Side-chain preferences of a minibinder against the bacterial major cold shock protein

The starting design was a helical minibinder of 88 residues, modelled with its first and third helices lying across the strands of the bacterial major cold shock protein.

Target sequence: MSDKMKGQVKWFNESKGFGFITPADGSKDVFVHFSAIQGNGFKTLAEGQQVEFTIENGAKAQQLLT

Starting design: SYAEEIEIARELIAFLREQLRALRRESRDRRLKRRIEDLLRRVARLRRMLARPGADVSRILDRLLRIWEELVEAEEEHEEIEREAARQ

Predicted starting complex, target first:
């Protein structure tokens, strides 16, 4: 079972539901769409928020946990 | 702010361009390559629109996110084509 990566929200646009995460390991920023955020309720992220996620297709965050 | 929205749109444009170009390099299917090239042309057009004074950034972002959805569909199609090729 693969471990999730850790990172920090670079920015997230709440009205459009997308943003970018800066991975903690120094790799390139990855795209996040609100549909990748796990949980119920309003799905949003704050700049600087610590998150865990997997990377799909080398470039986009999935299964994102806050 | 408007300036922050411009930068957001520019970052999304750069991301989409990079992903579409990578997918185009991987694709062997002529029809899929044409679809990807159309998406790249649409991204280039939106980049030019974003550079104009008074650009409607909210509308440009909506259109870029639609292109992102189409990229996801194209990625799924690429994977299906590759699975079928591996079975032959």
């Amino acid at each position: 079972m693969s471990d999730k990566m850790k990172g920090q929200v670079k920015w997230f646009n709440e009205s459009k539901g997308f943003g970018f995460i800066t991975p903690a390991d120094g790799s390139k920023d990855v795209f996040v769409h609100f549909s990748a955020i796990q949980g119920n309720g309003f799905k949003t992220l704050a700049e600087g928020q610590q998150v865990e996620f997997t990377i799909e297709n080398g470039a986009k965050a999935q299964q994102l946990l806050t | 702010s408007y300036a922050e929205e411009i930068e957001i749109a520019r970052e999304l444009i750069a991301f989409l361009r990079e992903q579409l170009r990578a997918l185009r390099r991987e694709s062997r299917d002529r029809r899929l390559k044409r679809r990807i090239e159309d998406l790249l042309r649409r991204v280039a057009r939106l980049r030019r629109m974003l550079a104009r004074p008074g650009a409607d950034v909210s509308r440009i972002l909506d259109r870029l996110l639609r292109i992102w959805e189409e990229l996801v569909e194209a990625e799924e199609e690429h994977e299906e084509i590759e699975r079928e090729a591996a079975r032959q």

From helix 1, Ile8, Leu12 and Phe15 covered an aromatic surface formed by the target's Trp11, Phe18, Phe20 and Phe31, while the binder's Glu11 paired with target Lys10. From helix 3, Ser58, Leu61, Asp62 and Leu65 surrounded target Lys16. Further along that helix, Trp68 rested on target Phe31 and His33, and Glu75 reached target Asn57 and Lys60. Every structure and binding outcome described here came from computation, and none was measured.

Mutating Phe15→Trp was predicted to make the binder hold the target far more strongly. Both side chains lay against target Phe20, Phe31 and Ala59, so the larger indole presumably covered the same patch more fully. This variant became the working design.

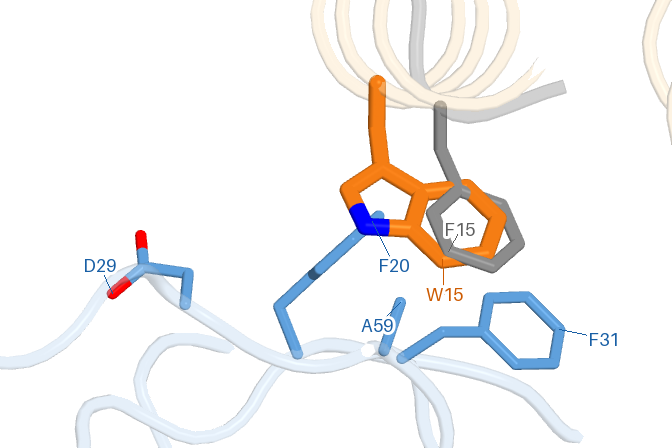
Phe15→Trp beside target Phe20, Phe31 and Ala59, with the old side chain in gray, the new one in orange and target residues in blue. The close-ups each come from a single predicted structure, whose polar contacts are dashed; the discussion ignores those that don't recur across predictions.

Compared with the working design, the binder carrying Glu4→Arg/Ile8→Gln showed a large gain in predicted affinity. In helix 1, Glu4 had lacked a steady partner, whereas Arg4 formed a salt bridge with target Glu47. Gln8 lay against target Trp11 and Asn13, as isoleucine had in the preceding model, but its amide added a hydrogen bond to Asn13. The binder's Glu5 also gained a bond to that residue. This comparison alone could not divide the credit, and both mutations were carried forward.

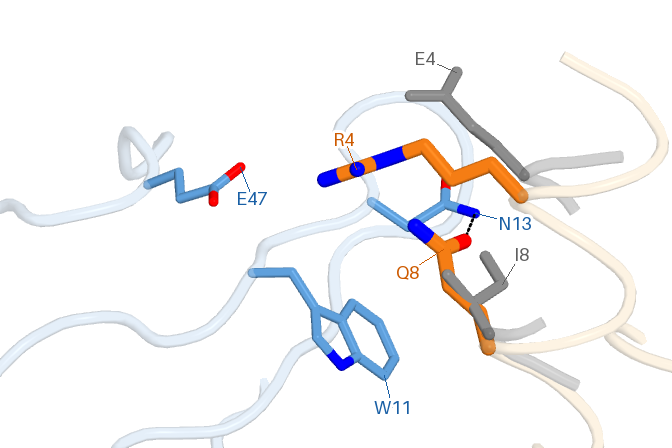
Glu4→Arg/Ile8→Gln with target Trp11, Asn13 and Glu47.

In silico, the affinity of the Glu11→Gln/Leu61→Ile variant was on par with that of the working design. Glu11 had formed a salt bridge with target Lys10 but sat near the like charge of target Asp29. Neutral glutamine hydrogen-bonded to both and kept the bond to target Trp11. Ile61 preserved leucine's contacts with target Lys16 and Phe18, while the binder's Glu5 lost its hydrogen bond. Neither mutation was kept.

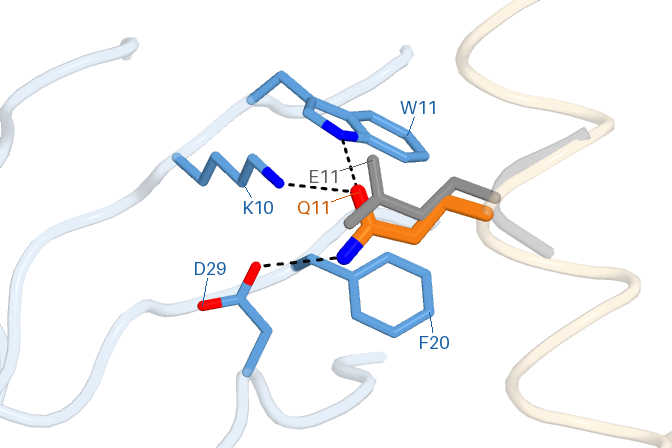
Glu11→Gln with target Lys10, Trp11, Phe20 and Asp29.

With Trp68→Tyr, the binder was expected to bind about as strongly as before. The smaller ring still met target Phe31 and His33 but no longer reached target Lys60, which formed a salt bridge with the binder's Glu75. Trp68 was retained.

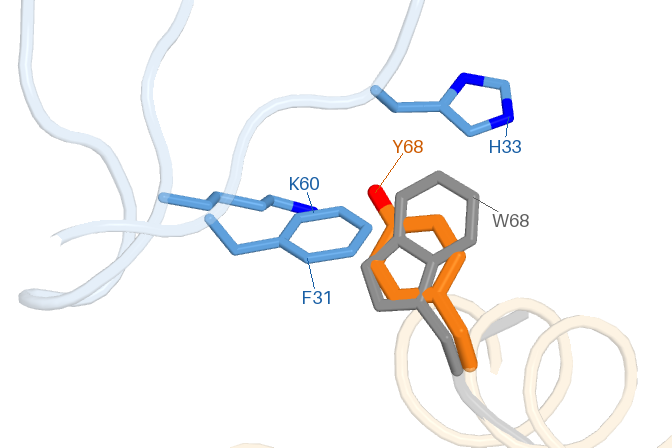
Trp68→Tyr with target Phe31, His33 and Lys60.

The binder carrying Glu11→Gln alone showed essentially no change in predicted affinity. Hydrogen bonds to target Lys10 and Asp29 again replaced the charged interactions, suggesting that the lost attraction and the relieved repulsion roughly cancelled. The working design kept Glu11.

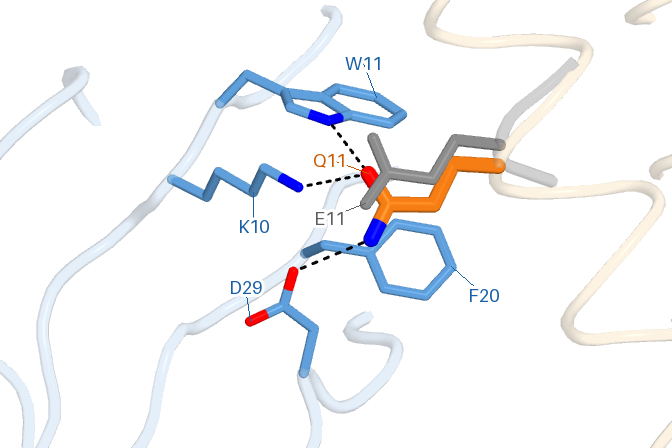
Glu11→Gln among target Lys10, Trp11, Phe20 and Asp29.

The computed affinity of the Ser58→Asn variant was level with that of the working design. Serine had bonded to Lys16, in a target loop, through both backbone and side chain. Asparagine lost the backbone interaction but remained hydrogen-bonded to the lysine, which apparently sufficed. The mutation was not adopted.

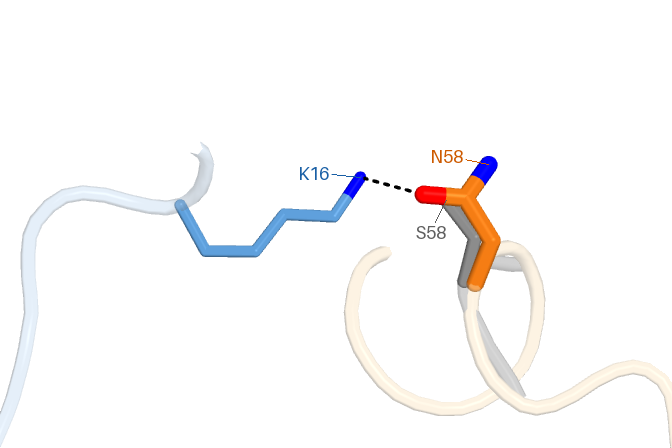
Ser58→Asn beside target Lys16.

Introducing Trp15→Leu/Glu18→Tyr was predicted to make binding far weaker. In the working design, Trp15 touched target Ala59 and hydrogen-bonded to its backbone. Leucine, smaller and without a side-chain donor, reached only target Phe20 and Phe31. Tyr18 leaned against target Lys28, where glutamate had formed a salt bridge. The earlier gain from tryptophan suggested a role for position 15, but the two effects were not separated, and the pair was discarded.

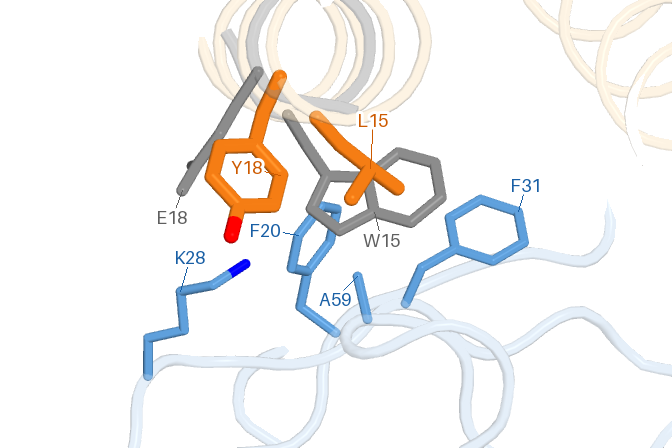
Trp15→Leu/Glu18→Tyr with target Phe20, Lys28, Phe31 and Ala59.

Relative to the working design, the binder carrying Glu11→Met/Met49→Glu showed no appreciable change in modelled affinity. Met11 stayed against target Lys10, Trp11 and Phe20 but gave up the salt bridge and hydrogen bond. Position 49, in helix 2, had no lasting contact with the target in either form. The working design was left unchanged.

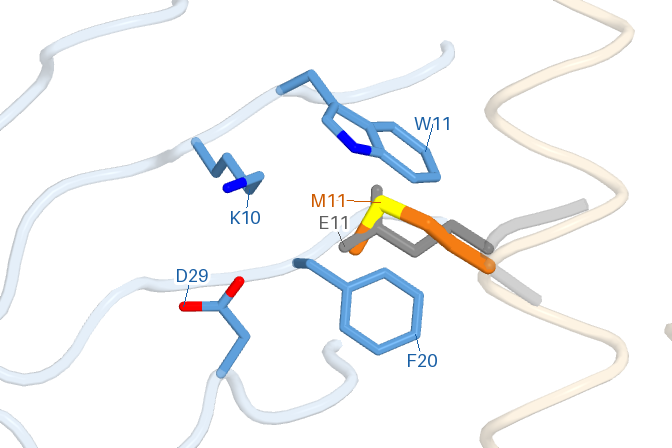
Glu11→Met with target Lys10, Trp11, Phe20 and Asp29.

In silico, the affinity of the Gln8→Phe/Glu75→His variant declined sharply. Phe8 still lay on target Trp11 and Asn13 but could not reproduce the amide's hydrogen bond. His75 touched target Asn57 and Gly58 without the bond that glutamate had made to Asn57. Either loss might have contributed, and neither mutation was kept.

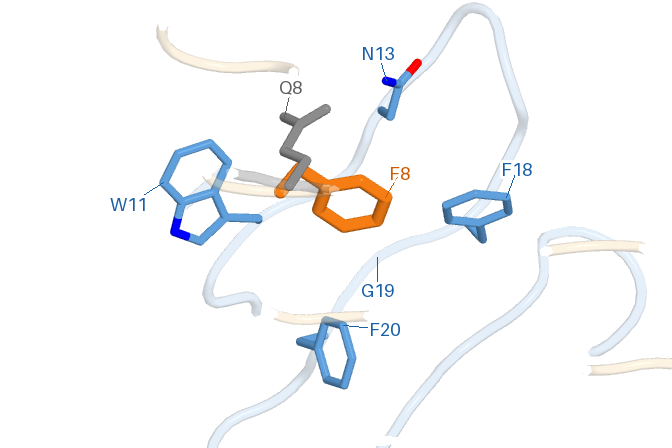
Gln8→Phe with target Trp11, Asn13, Phe18 and Phe20.

With Ser58→Thr/Leu61→Phe, the binder was expected to bind less strongly. Thr58 only grazed target Lys16, losing serine's hydrogen bonds, while Phe61 met target Lys16 and Phe18 as leucine had. The binder's Glu5 and Gln8 also lost some contact with target Asn13. The added bulk may have disturbed the fit around this loop, although neither mutation was tested alone. Both were set aside.

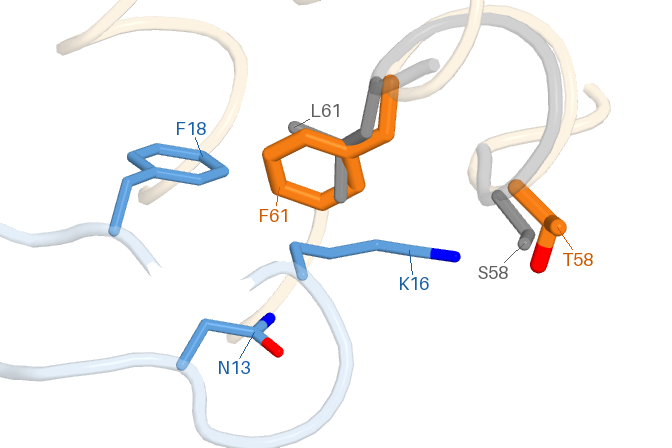
Ser58→Thr/Leu61→Phe with target Asn13, Lys16 and Phe18.

The binder carrying Glu5→Ser showed about the same predicted affinity as the working design. The shorter side chain lost the hydrogen bond to target Asn13 and found no other steady partner, implying that this bond contributed little. Glu5 stayed in place.

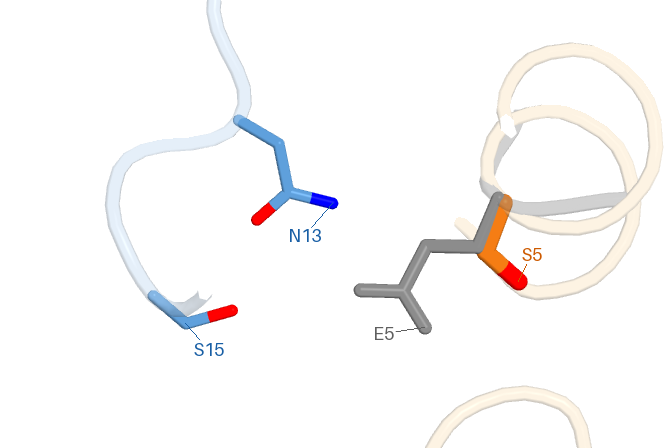
Glu5→Ser near target Asn13 and Ser15.

The computed affinity of the Trp68→Ile variant was on par with that of the working design. Isoleucine kept contact with target Phe31 but not His33 or Lys60. Meanwhile, the binder's Leu12, Trp15 and Leu65 gained contacts with target Phe20, Lys60 and Phe31, respectively, which may have compensated. The mutation was not carried forward.

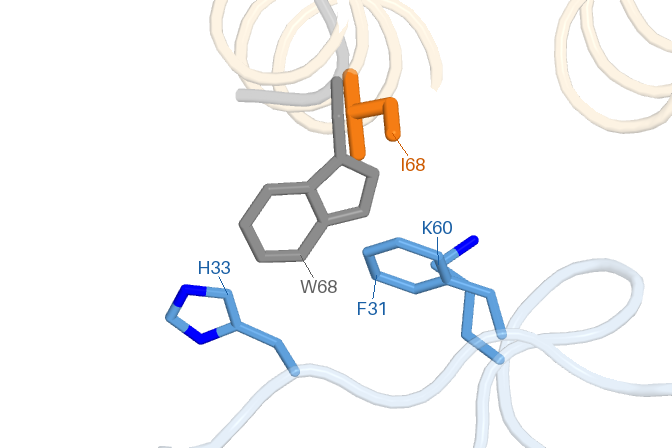
Trp68→Ile with target Phe31, His33 and Lys60.

Mutating Arg4→Leu was predicted to leave binding about as strong. The salt bridge to target Glu47 disappeared, and leucine made no stable contact in its place. The bridge thus seemed dispensable, pointing to Gln8 as the likelier source of the earlier joint gain, although removing Glu4 could also have helped. Arg4 was retained.

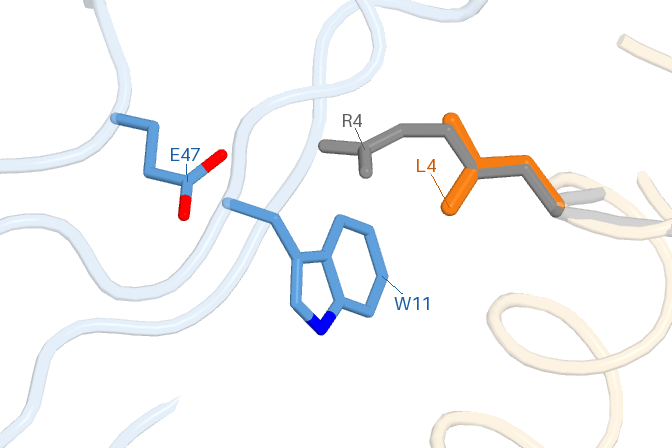
Arg4→Leu near target Trp11 and Glu47.

Compared with the working design, the binder carrying Gln8→Val/Ser58→Trp showed a large loss of predicted affinity. The complex could not be modelled reliably, so no new contacts were available to explain the result. Both mutations replaced polar residues that had hydrogen-bonded to the target, at Asn13 and Lys16, and both were discarded.

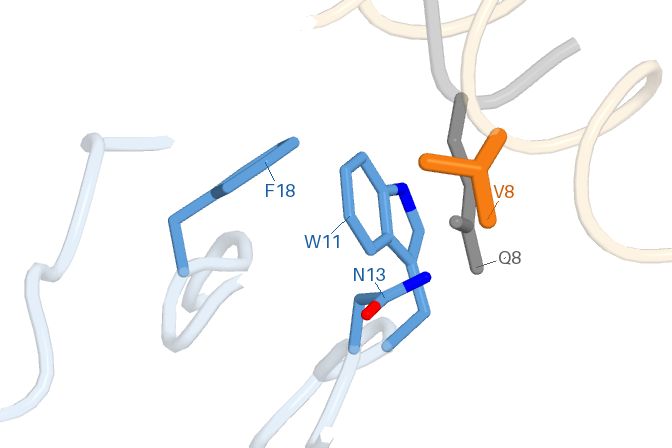
Gln8→Val with target Trp11, Asn13 and Phe18.

In silico, the affinity of the Gln8→Leu variant fell far below that of the working design. Leucine touched target Phe18 and Phe20 as well as Trp11 and Asn13, but the hydrogen bond to Asn13 was gone, and the binder's Glu75 lost its hold on target Asn57. Wider hydrophobic contact apparently could not replace the amide, consistent with the poorer results for designs bearing isoleucine, phenylalanine or valine here. Gln8 was kept.

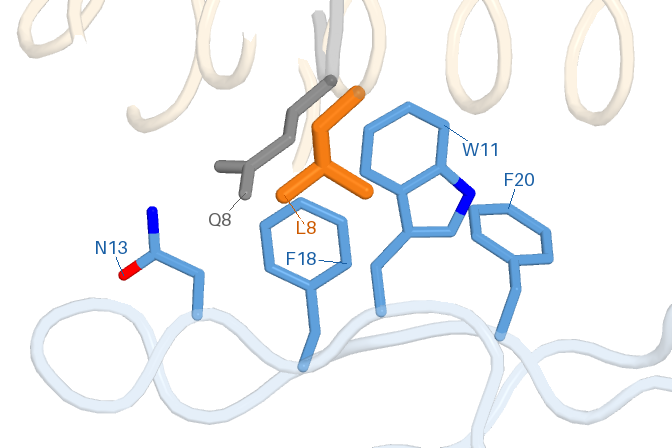
Gln8→Leu with target Trp11, Asn13, Phe18 and Phe20.

With Glu11→Met alone, the binder was expected to bind less strongly. Methionine preserved the packing but lost the salt bridge to target Lys10 and the hydrogen bond to target Trp11, while the binder's Glu75 parted from target Asn57. Since glutamine had been tolerated, hydrogen bonding may have mattered more here than charge. The contacts did not clearly explain why methionine had been harmless alongside Met49→Glu. The mutation was not adopted.

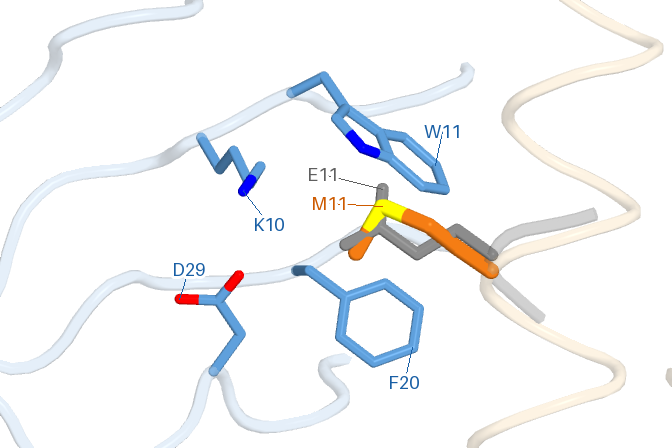
Glu11→Met among target Lys10, Trp11, Phe20 and Asp29.

The best design overall carried Glu4→Arg/Ile8→Gln/Phe15→Trp. Its interface was modelled with confidence, and its predicted binding was far stronger than that of the starting design.

Final design: SYAREIEQARELIAWLREQLRALRRESRDRRLKRRIEDLLRRVARLRRMLARPGADVSRILDRLLRIWEELVEAEEEHEEIEREAARQ

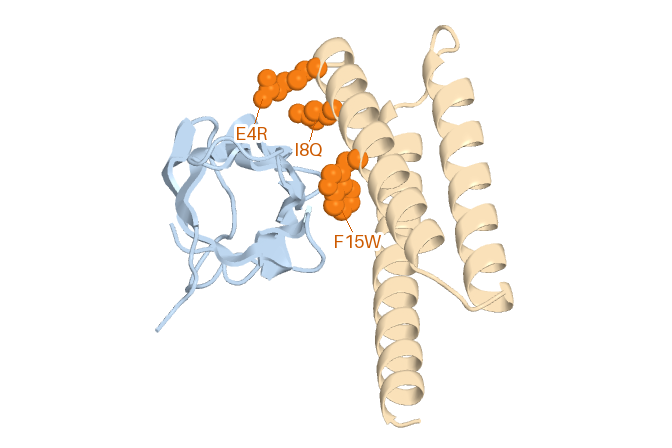
The final complex, with the target in pale blue, the binder in pale orange and the side chains that differ from the start as orange spheres.

Taken together, the predictions favored a binder that covered the target's aromatic strands while hydrogen-bonding to the groups around them. The clearest preferences lay in helix 1: tryptophan at position 15, spanning target Phe20, Phe31 and Ala59, and glutamine at position 8, resting on target Trp11 and bonding to Asn13. Binder position 11 was most reliably served by glutamate or glutamine. Leucines at positions 12, 61 and 65 covered target Phe18, and serine or asparagine at position 58 suited target Lys16. Binder positions 4, 5 and 68 tolerated the alternatives tried in the final background. The predictions argued most directly against a hydrophobic residue at position 8 and, less consistently, methionine at 11. On the evidence of paired mutations only, they also disfavored shrinking position 15, adding bulky groups at 58 and 61, and giving up the polar contacts of the binder's Glu18 and Glu75.